# Minibinder substitutions against a putative pterin-4-alpha-carbinolamine dehydratase

The target is a putative pterin-4-alpha-carbinolamine dehydratase from Rubellimicrobium.

Target sequence: MPDLLSEAERQELLPPLGEAGWGADPDTDALRKIWKFRSFSEAWAFMSRVALLAEKRNHHPDWRNVYNVVDLRLTTHDAGGLTRLDTDMAAVIDRYAGAAEVQRDLAQEIQCLCQVQRPGHSNGPA

Starting binder: SSSDAAELLKEFLELLSDYYEISVEPGDSLEEILEAFEKEPPSEGSPYFEVSLSRDGDGLKMKLRKIDKDGKEYIVDLKLERR

A model of the two together, with the target as the first chain:
Amino acid sequence: MPDLLSEAERQELLPPLGEAGWGADPDTDALRKIWKFRSFSEAWAFMSRVALLAEKRNHHPDWRNVYNVVDLRLTTHDAGGLTRLDTDMAAVIDRYAGAAEVQRDLAQEIQCLCQVQRPGHSNGPA
Amino acid sequence: SSSDAAELLKEFLELLSDYYEISVEPGDSLEEILEAFEKEPPSEGSPYFEVSLSRDGDGLKMKLRKIDKDGKEYIVDLKLERR
Repeated sequence: MPDLLSEAERQELLPPLGEAGWGADPDTDALRKIWKFRSFSEAWAFMSRVALLAEKRNHHPDWRNVYNVVDLRLTTHDAGGLTRLDTDMAAVIDRYAGAAEVQRDLAQEIQCLCQVQRPGHSNGPA
Repeated sequence: SSSDAAELLKEFLELLSDYYEISVEPGDSLEEILEAFEKEPPSEGSPYFEVSLSRDGDGLKMKLRKIDKDGKEYIVDLKLERR
């Protein structure tokens, strides 16, 4: 079991990830990033590479895909927060995503990003 | 085109099957959602198709959700148990 990131590690490791578009939320101690790919196929090629990485590292993100958008969250559940597994893996995942468009507004609905209509969504005004 | 969105999903499941025994939990069948997917492949704007994947104990759980243009919802829950 890797240890939670120390305060020194957080000050060193998290700012570059934030500059790359990863959100860090101390209240839920997780890294989250959203990419928009040019196509469904490119999103799924990316997801396949990440799935293989997750198996190699025995460390699996929580993630969701809608059409060409991938919303990915990293944390170490058994540690109760972020560890070096998360930050190391985030760096590799960024390399896999390449030039894919990064969505920095993490509050935006994934459906709006890919312009997919959810039939039940219009039922819940913001 | 009649491209291979359903094929990509099948290939992804095949990739995972190298590591997991995959079973379909009670609900809609995998074949039904794939058929619906082939009839209405994902495109920008419509119809809705979502995949989620997360840890489930020592394995994974995967949810496939499709809503067709008539509002019919397909939900397939997959349990992935480590080999």

All structures and binding outcomes here are predictions from a computer model, not laboratory measurements.

## Around target His60 and Glu55

What does p.Arg55Ile, in the binder's second strand, do to the starting design?

Prediction: The effect is strongly negative. Arg55 forms a salt bridge with target Asp78, which isoleucine cannot make. The mutant has no reliable modelled pose, so how much of the loss comes from that bridge is uncertain.

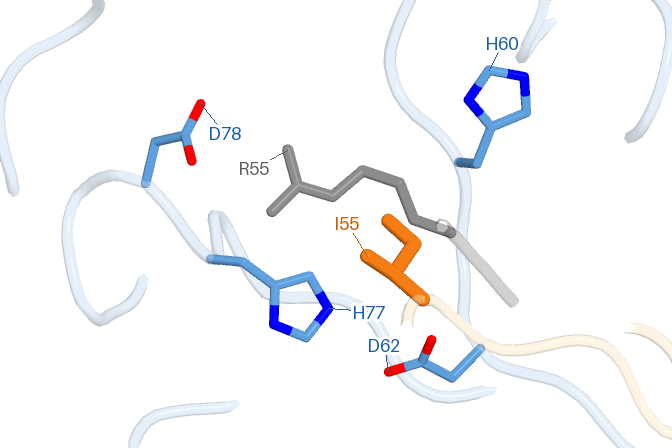
The p.Arg55Ile site with target His60, Asp62, His77 and Asp78, showing the old side chain in gray, the new one in orange and target residues in blue. In every panel, a dashed line is a polar contact in that particular model; the description keeps to bonds found in a majority of the models.

How does p.Leu60Val, in the binder's third strand, compare with the unchanged start?

Prediction: It has a large negative effect. Both side chains rest against target His60, but valine is shorter and may fill the space less well. Elsewhere, binder Arg55 gains a backbone hydrogen bond to target Asp62, while binder Leu8 loses target Phe40, and binder Glu44 and Gly45 lose target Gln115.

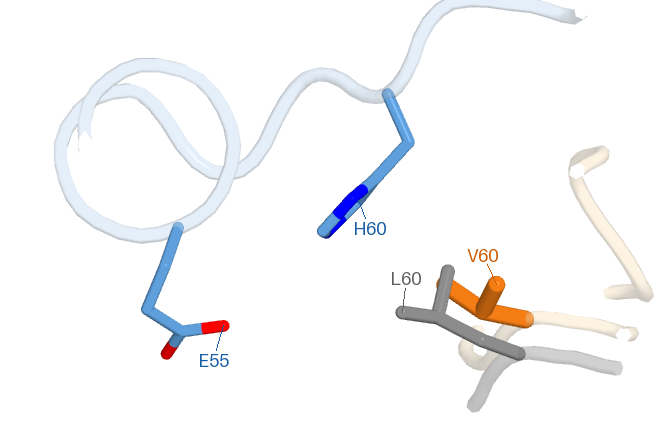
The p.Leu60Val site with target Glu55 and His60.

What follows from p.Tyr19Phe in the binder's first helix?

Prediction: The effect is positive, and this mutant becomes the working design. Phenylalanine lies against target Leu52 and Glu55 just as tyrosine does, so the contacts do not explain the gain. Possibly the hydroxyl, which makes no hydrogen bond to the target, is costly to shield from water.

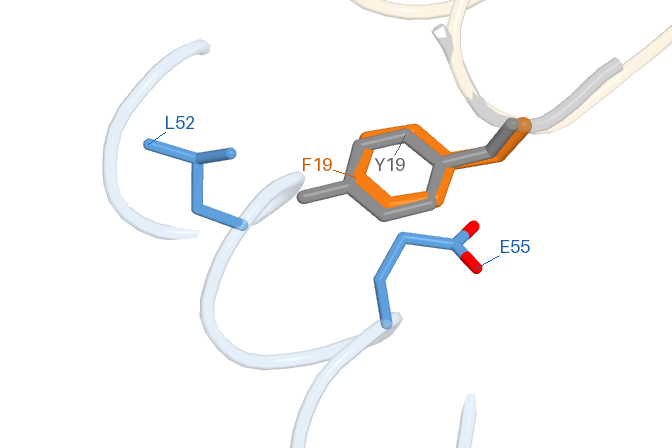
The p.Tyr19Phe site with target Leu52 and Glu55.

## The second strand beside target Trp63 and Arg64

With Phe19 in place, how does the binder respond to p.Leu53Glu?

Prediction: The effect is sharply negative. Leu53 packs against target Trp63 and pairs with it through a backbone hydrogen bond. Glutamate keeps neither interaction, only grazing target His60, Asp62 and His77, and the binder shifts position. A charged group is probably a poor replacement for a hydrophobic side chain beside this aromatic ring.

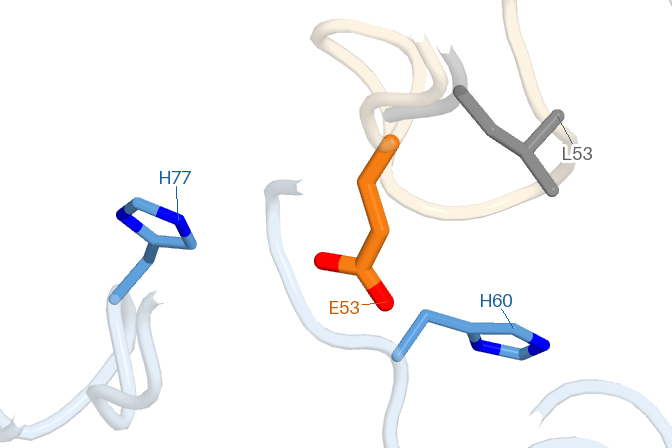
The p.Leu53Glu site with target His60 and His77, the old binder overlaid on the new pose.

What happens one position earlier in the binder, with p.Ser52Glu?

Prediction: The effect is neutral, and the working design keeps serine. Either residue leans on target Arg64. Despite its opposite charge, glutamate forms no salt bridge with that arginine.

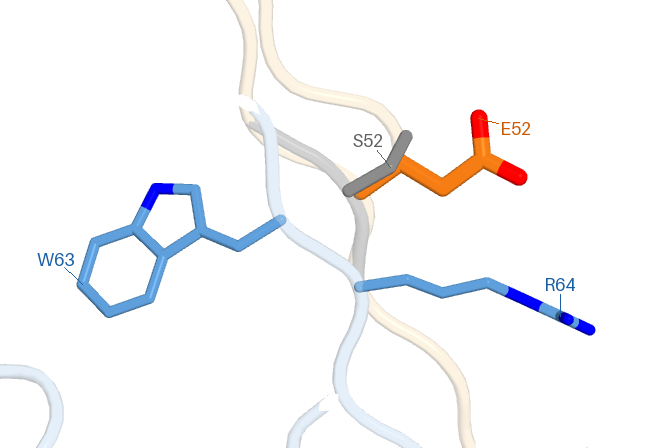
The p.Ser52Glu site with target Trp63 and Arg64.

What about the shorter acid at this binder position, p.Ser52Asp?

Prediction: Here the effect is negative. Aspartate retains the packing on target Arg64 and adds a salt bridge to it, so the contacts alone would suggest a gain. One possible cost is that aspartate generally suits strands less well than serine or glutamate does.

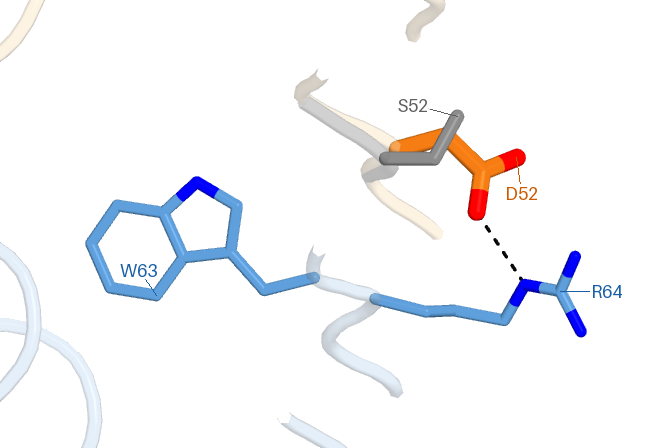
The p.Ser52Asp site with target Trp63 and Arg64.

## The target's helical face and Asn65

How does p.Phe12Gln, in the binder's first helix, affect the working design?

Prediction: A large negative effect results. Phe12 nestles among target Trp44, Met47, Ser48, Ala51 and Trp63. Glutamine keeps only the Trp44 packing and hydrogen-bonds to Ser48, while binder Phe19 loses touch with target Leu52. The polar bond apparently cannot repay the loss of a ring covering this mostly hydrophobic patch.

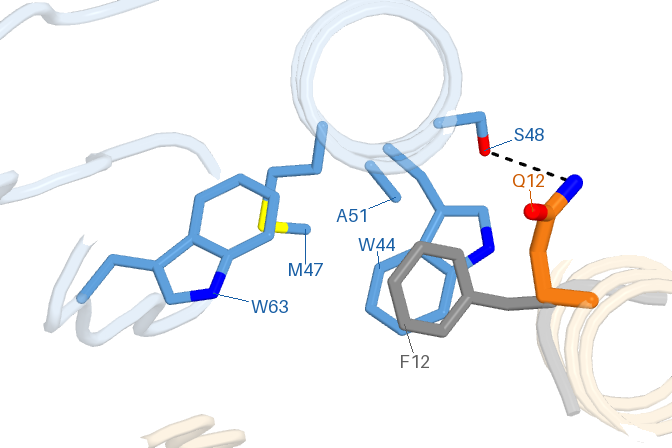
The p.Phe12Gln site with target Trp44, Met47, Ser48, Ala51 and Trp63.

What does p.Arg82Phe do in the binder's fourth strand?

Prediction: Its effect is strongly negative. Arg82 forms a salt bridge with target Glu55, whereas phenylalanine merely brushes target Asn58. The likely reason is that the ring removes a charge pairing and finds almost no packing in exchange.

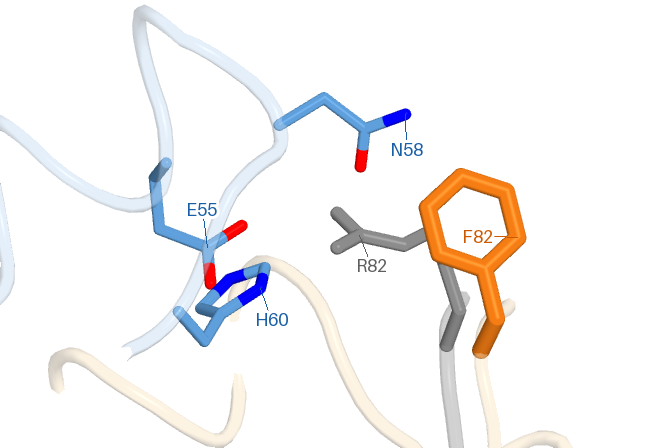
The p.Arg82Phe site with target Glu55, Asn58 and His60.

Back in the binder's second strand, what comes of p.Val51Phe?

Prediction: The substitution has a negative effect. Val51 touches target Trp44 and shares a backbone hydrogen bond with target Asn65. Phenylalanine preserves both and adds packing on target Met47 and Asn65, but binder Phe19 loses target Leu52. The bulky ring may crowd the interface enough to unsettle the neighbouring helix.

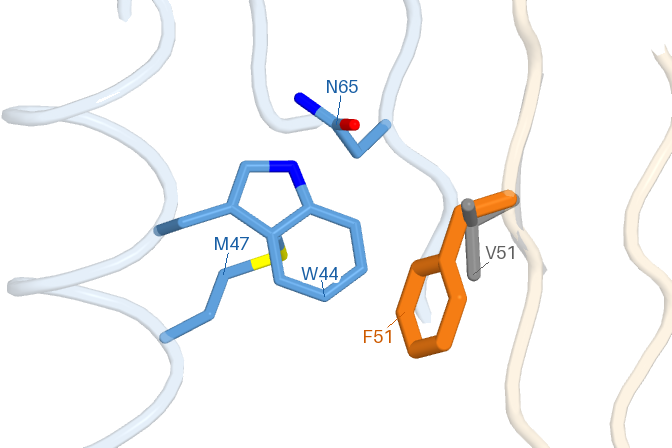
The p.Val51Phe site with target Trp44, Met47 and Asn65.

And p.Val51Ser, at the same binder position?

Prediction: The effect is positive, and the working design now carries Ser51 alongside Phe19. Serine keeps the contact with target Trp44 and the backbone bond to target Asn65, and its hydroxyl adds a hydrogen bond to Asn65. Nearby, binder Phe49 gains packing on target Trp44 and a backbone bond with target Tyr67, suggesting that a small polar residue lets the strands pair more fully.

Some contacts are given up. Binder Tyr48 leaves target Gln111, binder Ser52 eases away from target Arg64, and binder Arg55 trades its salt bridge with target Asp78 for a backbone bond to target Asp62. That bridge is therefore dispensable in this model.

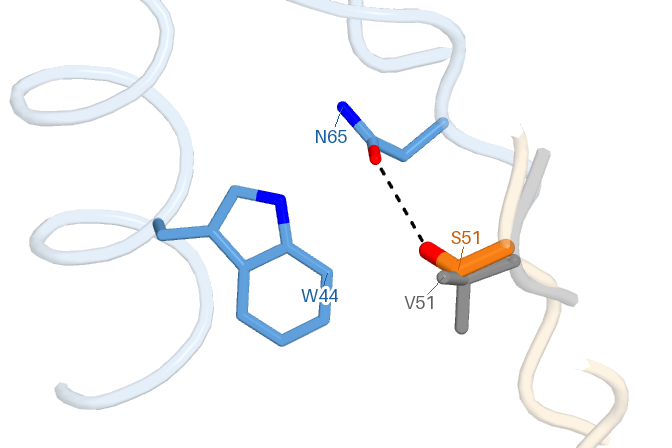
The p.Val51Ser site with target Trp44 and Asn65.

## The second strand and the loop before it

Next to the binder's new Ser51, what does p.Ser52Thr do?

Prediction: The effect is neutral, so Ser52 stays. Serine now only skims target Trp63 and Arg64, while threonine packs on Arg64. That gain may be offset as binder Gly45 loses its backbone bond with target Gln115 and binder Tyr48 leaves target Arg118.

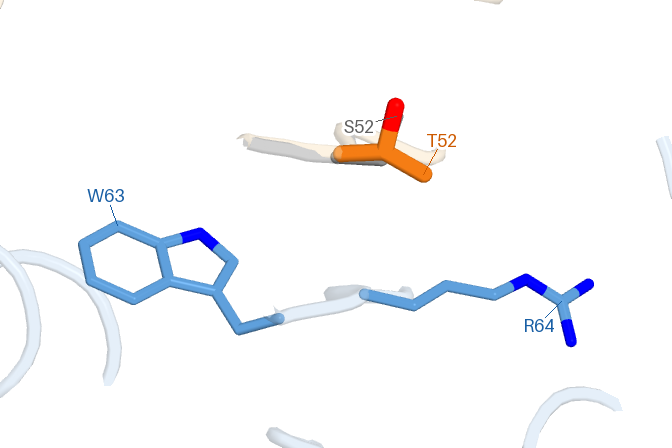
The p.Ser52Thr site with target Trp63 and Arg64.

How does the binder's loop take p.Ser43Lys?

Prediction: There is no appreciable effect, and lysine is not kept. Like serine, it hardly reaches target Tyr67. Contacts with target Gln115, Arg118 and Pro119 disappear elsewhere, hinting that this edge of the interface has some slack.

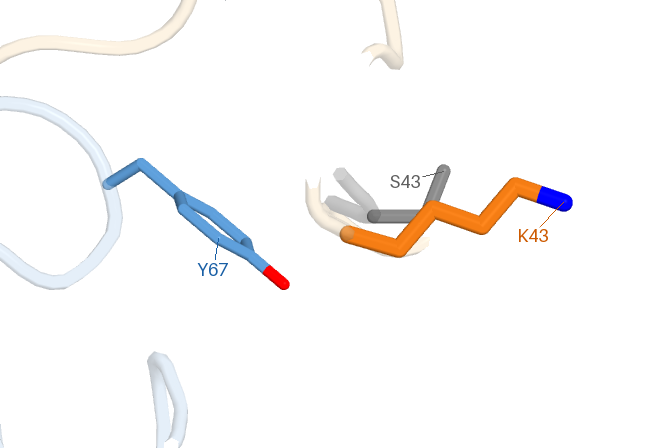
The p.Ser43Lys site with target Tyr67.

Further along that binder loop, what is the result of p.Pro47Val?

Prediction: The effect is negligible, and proline remains. Pro47 makes only glancing contact with target Val116, and valine has no lasting contact with the target. Neither that touch nor proline's rigidity seems important.

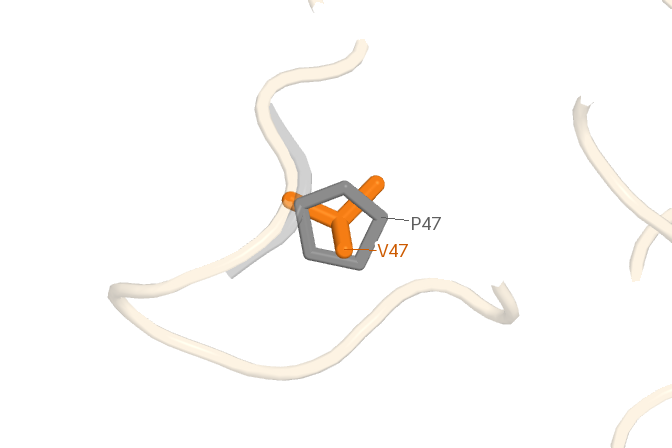
The p.Pro47Val site, with no target residue near enough to be drawn.

What does p.Ser54His change in the binder's second strand?

Prediction: This mutant's effect is neutral, leaving the working design as it is. Histidine sits against target Asp62 as serine does, without adding a hydrogen bond or salt bridge. Binder Ser52 regains target Arg64, while binder Gly45 loses its bond with target Gln115.

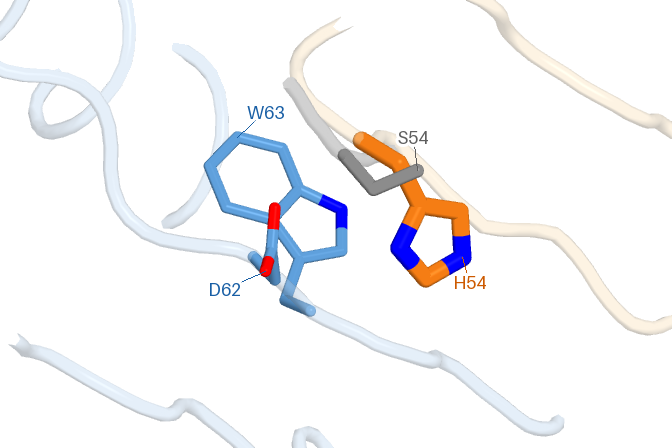
The p.Ser54His site with target Asp62 and Trp63.

Returning to the binder's loop, how does p.Ser43Ala fare?

Prediction: It has essentially no effect and is not carried forward. Alanine stays at the fringe of target Tyr67, as serine does, which suggests that the hydroxyl contributes little here.

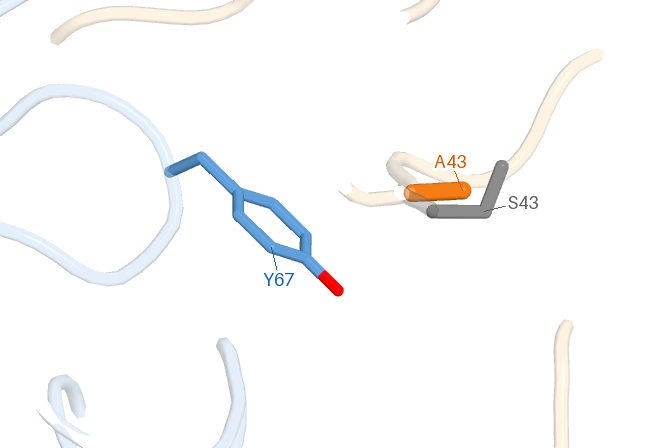
The p.Ser43Ala site with target Tyr67.

What happens with p.Ser51Ile in the binder's second strand?

Prediction: The effect is large and negative. Isoleucine retains the packing on target Trp44 and the backbone bond with target Asn65, but cannot make serine's side-chain hydrogen bond. Binder Phe12 also loses target Trp63, and binder Met62 loses target Trp44. Together with the valine and phenylalanine results, this suggests a tight site that favors a small polar group over hydrophobic bulk.

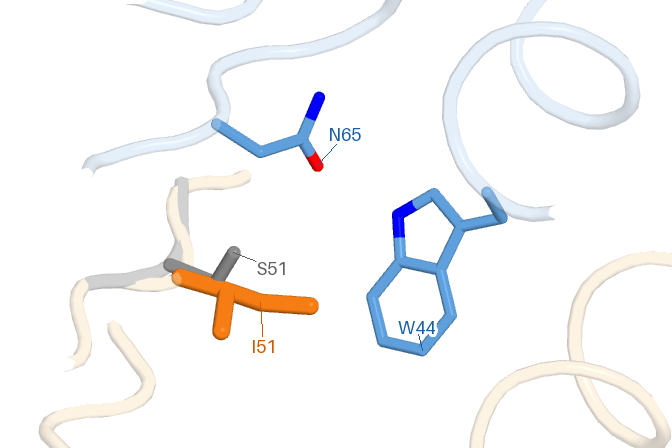
The p.Ser51Ile site with target Trp44 and Asn65.

## Near target Pro119 and Tyr67

What is the outcome of p.Ile67Glu in the binder's third strand?

Prediction: The effect is neutral, and Ile67 is retained. Isoleucine rests on target Pro119, whereas glutamate finds no stable partner, even with target Arg118 nearby. Binder Tyr48 picks up target Gln111. The Pro119 contact appears to be peripheral.

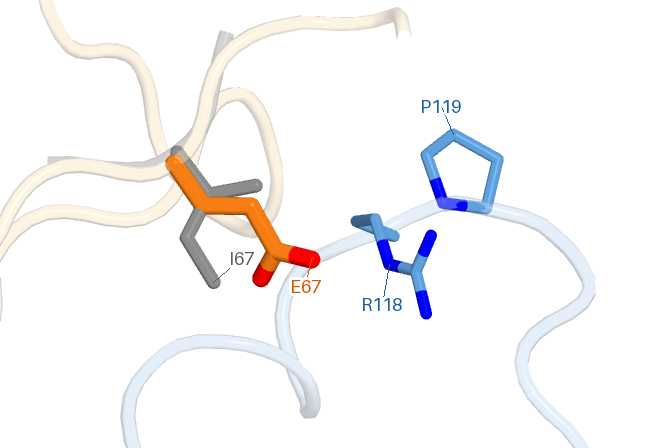
The p.Ile67Glu site with target Arg118 and Pro119.

What does removing a side chain from the binder's loop, with p.Ser43Gly, do?

Prediction: No meaningful effect emerges, so serine stays. Glycine likewise only grazes target Tyr67. Binder Tyr48 gains a backbone bond to target Tyr67 and packing on target Gln111, while binder Gly45 loses its bond with target Gln115. Position 43 seems indifferent to all the side chains tried.

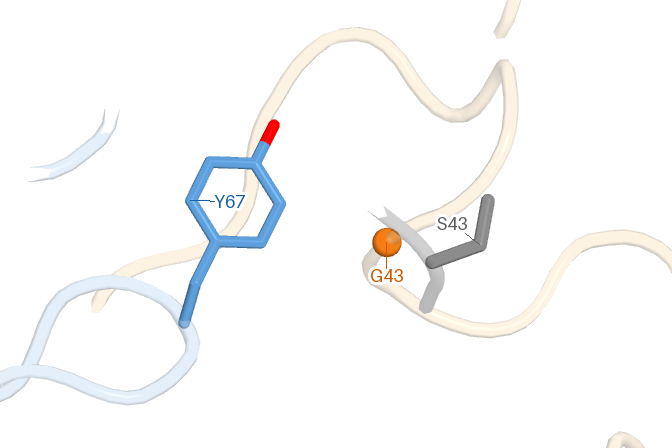
The p.Ser43Gly site with target Tyr67.

## The complete interface

The best design overall carries p.Tyr19Phe and p.Val51Ser. Their combined predicted effect relative to the start is strongly positive, and the interface is modelled with confidence.

Final binder: SSSDAAELLKEFLELLSDFYEISVEPGDSLEEILEAFEKEPPSEGSPYFESSLSRDGDGLKMKLRKIDKDGKEYIVDLKLERR

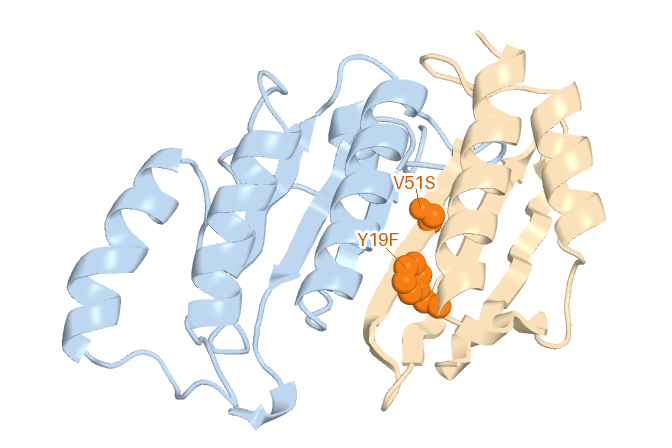
The whole final complex, with the target in pale blue, the binder in pale orange and the side chains that differ from the start as orange spheres.

The predictions favor a binder that lays a helix across the target's helical face and pairs a strand with target Trp63, Asn65 and Tyr67. On the helix, they favor an aromatic ring at position 12, against target Trp44, Met47 and Ala51, and phenylalanine over tyrosine at 19. On the strand, they favor a small hydrogen-bonding serine at 51 and a hydrophobic leucine at 53.

Other preferred binder residues are leucine at 60 against target His60, arginine at 82 opposite target Glu55, and arginine over isoleucine at 55. Binder positions 43, 47, 54 and 67 tolerate the substitutions tried, and 52 accepts glutamate or threonine.

The predictions argue against glutamine at binder position 12, hydrophobic bulk at 51, aspartate at 52, an acid at 53, a shorter side chain at 60 and loss of the charge at 82. Added packing or a new salt bridge does not by itself mean better predicted binding to this target.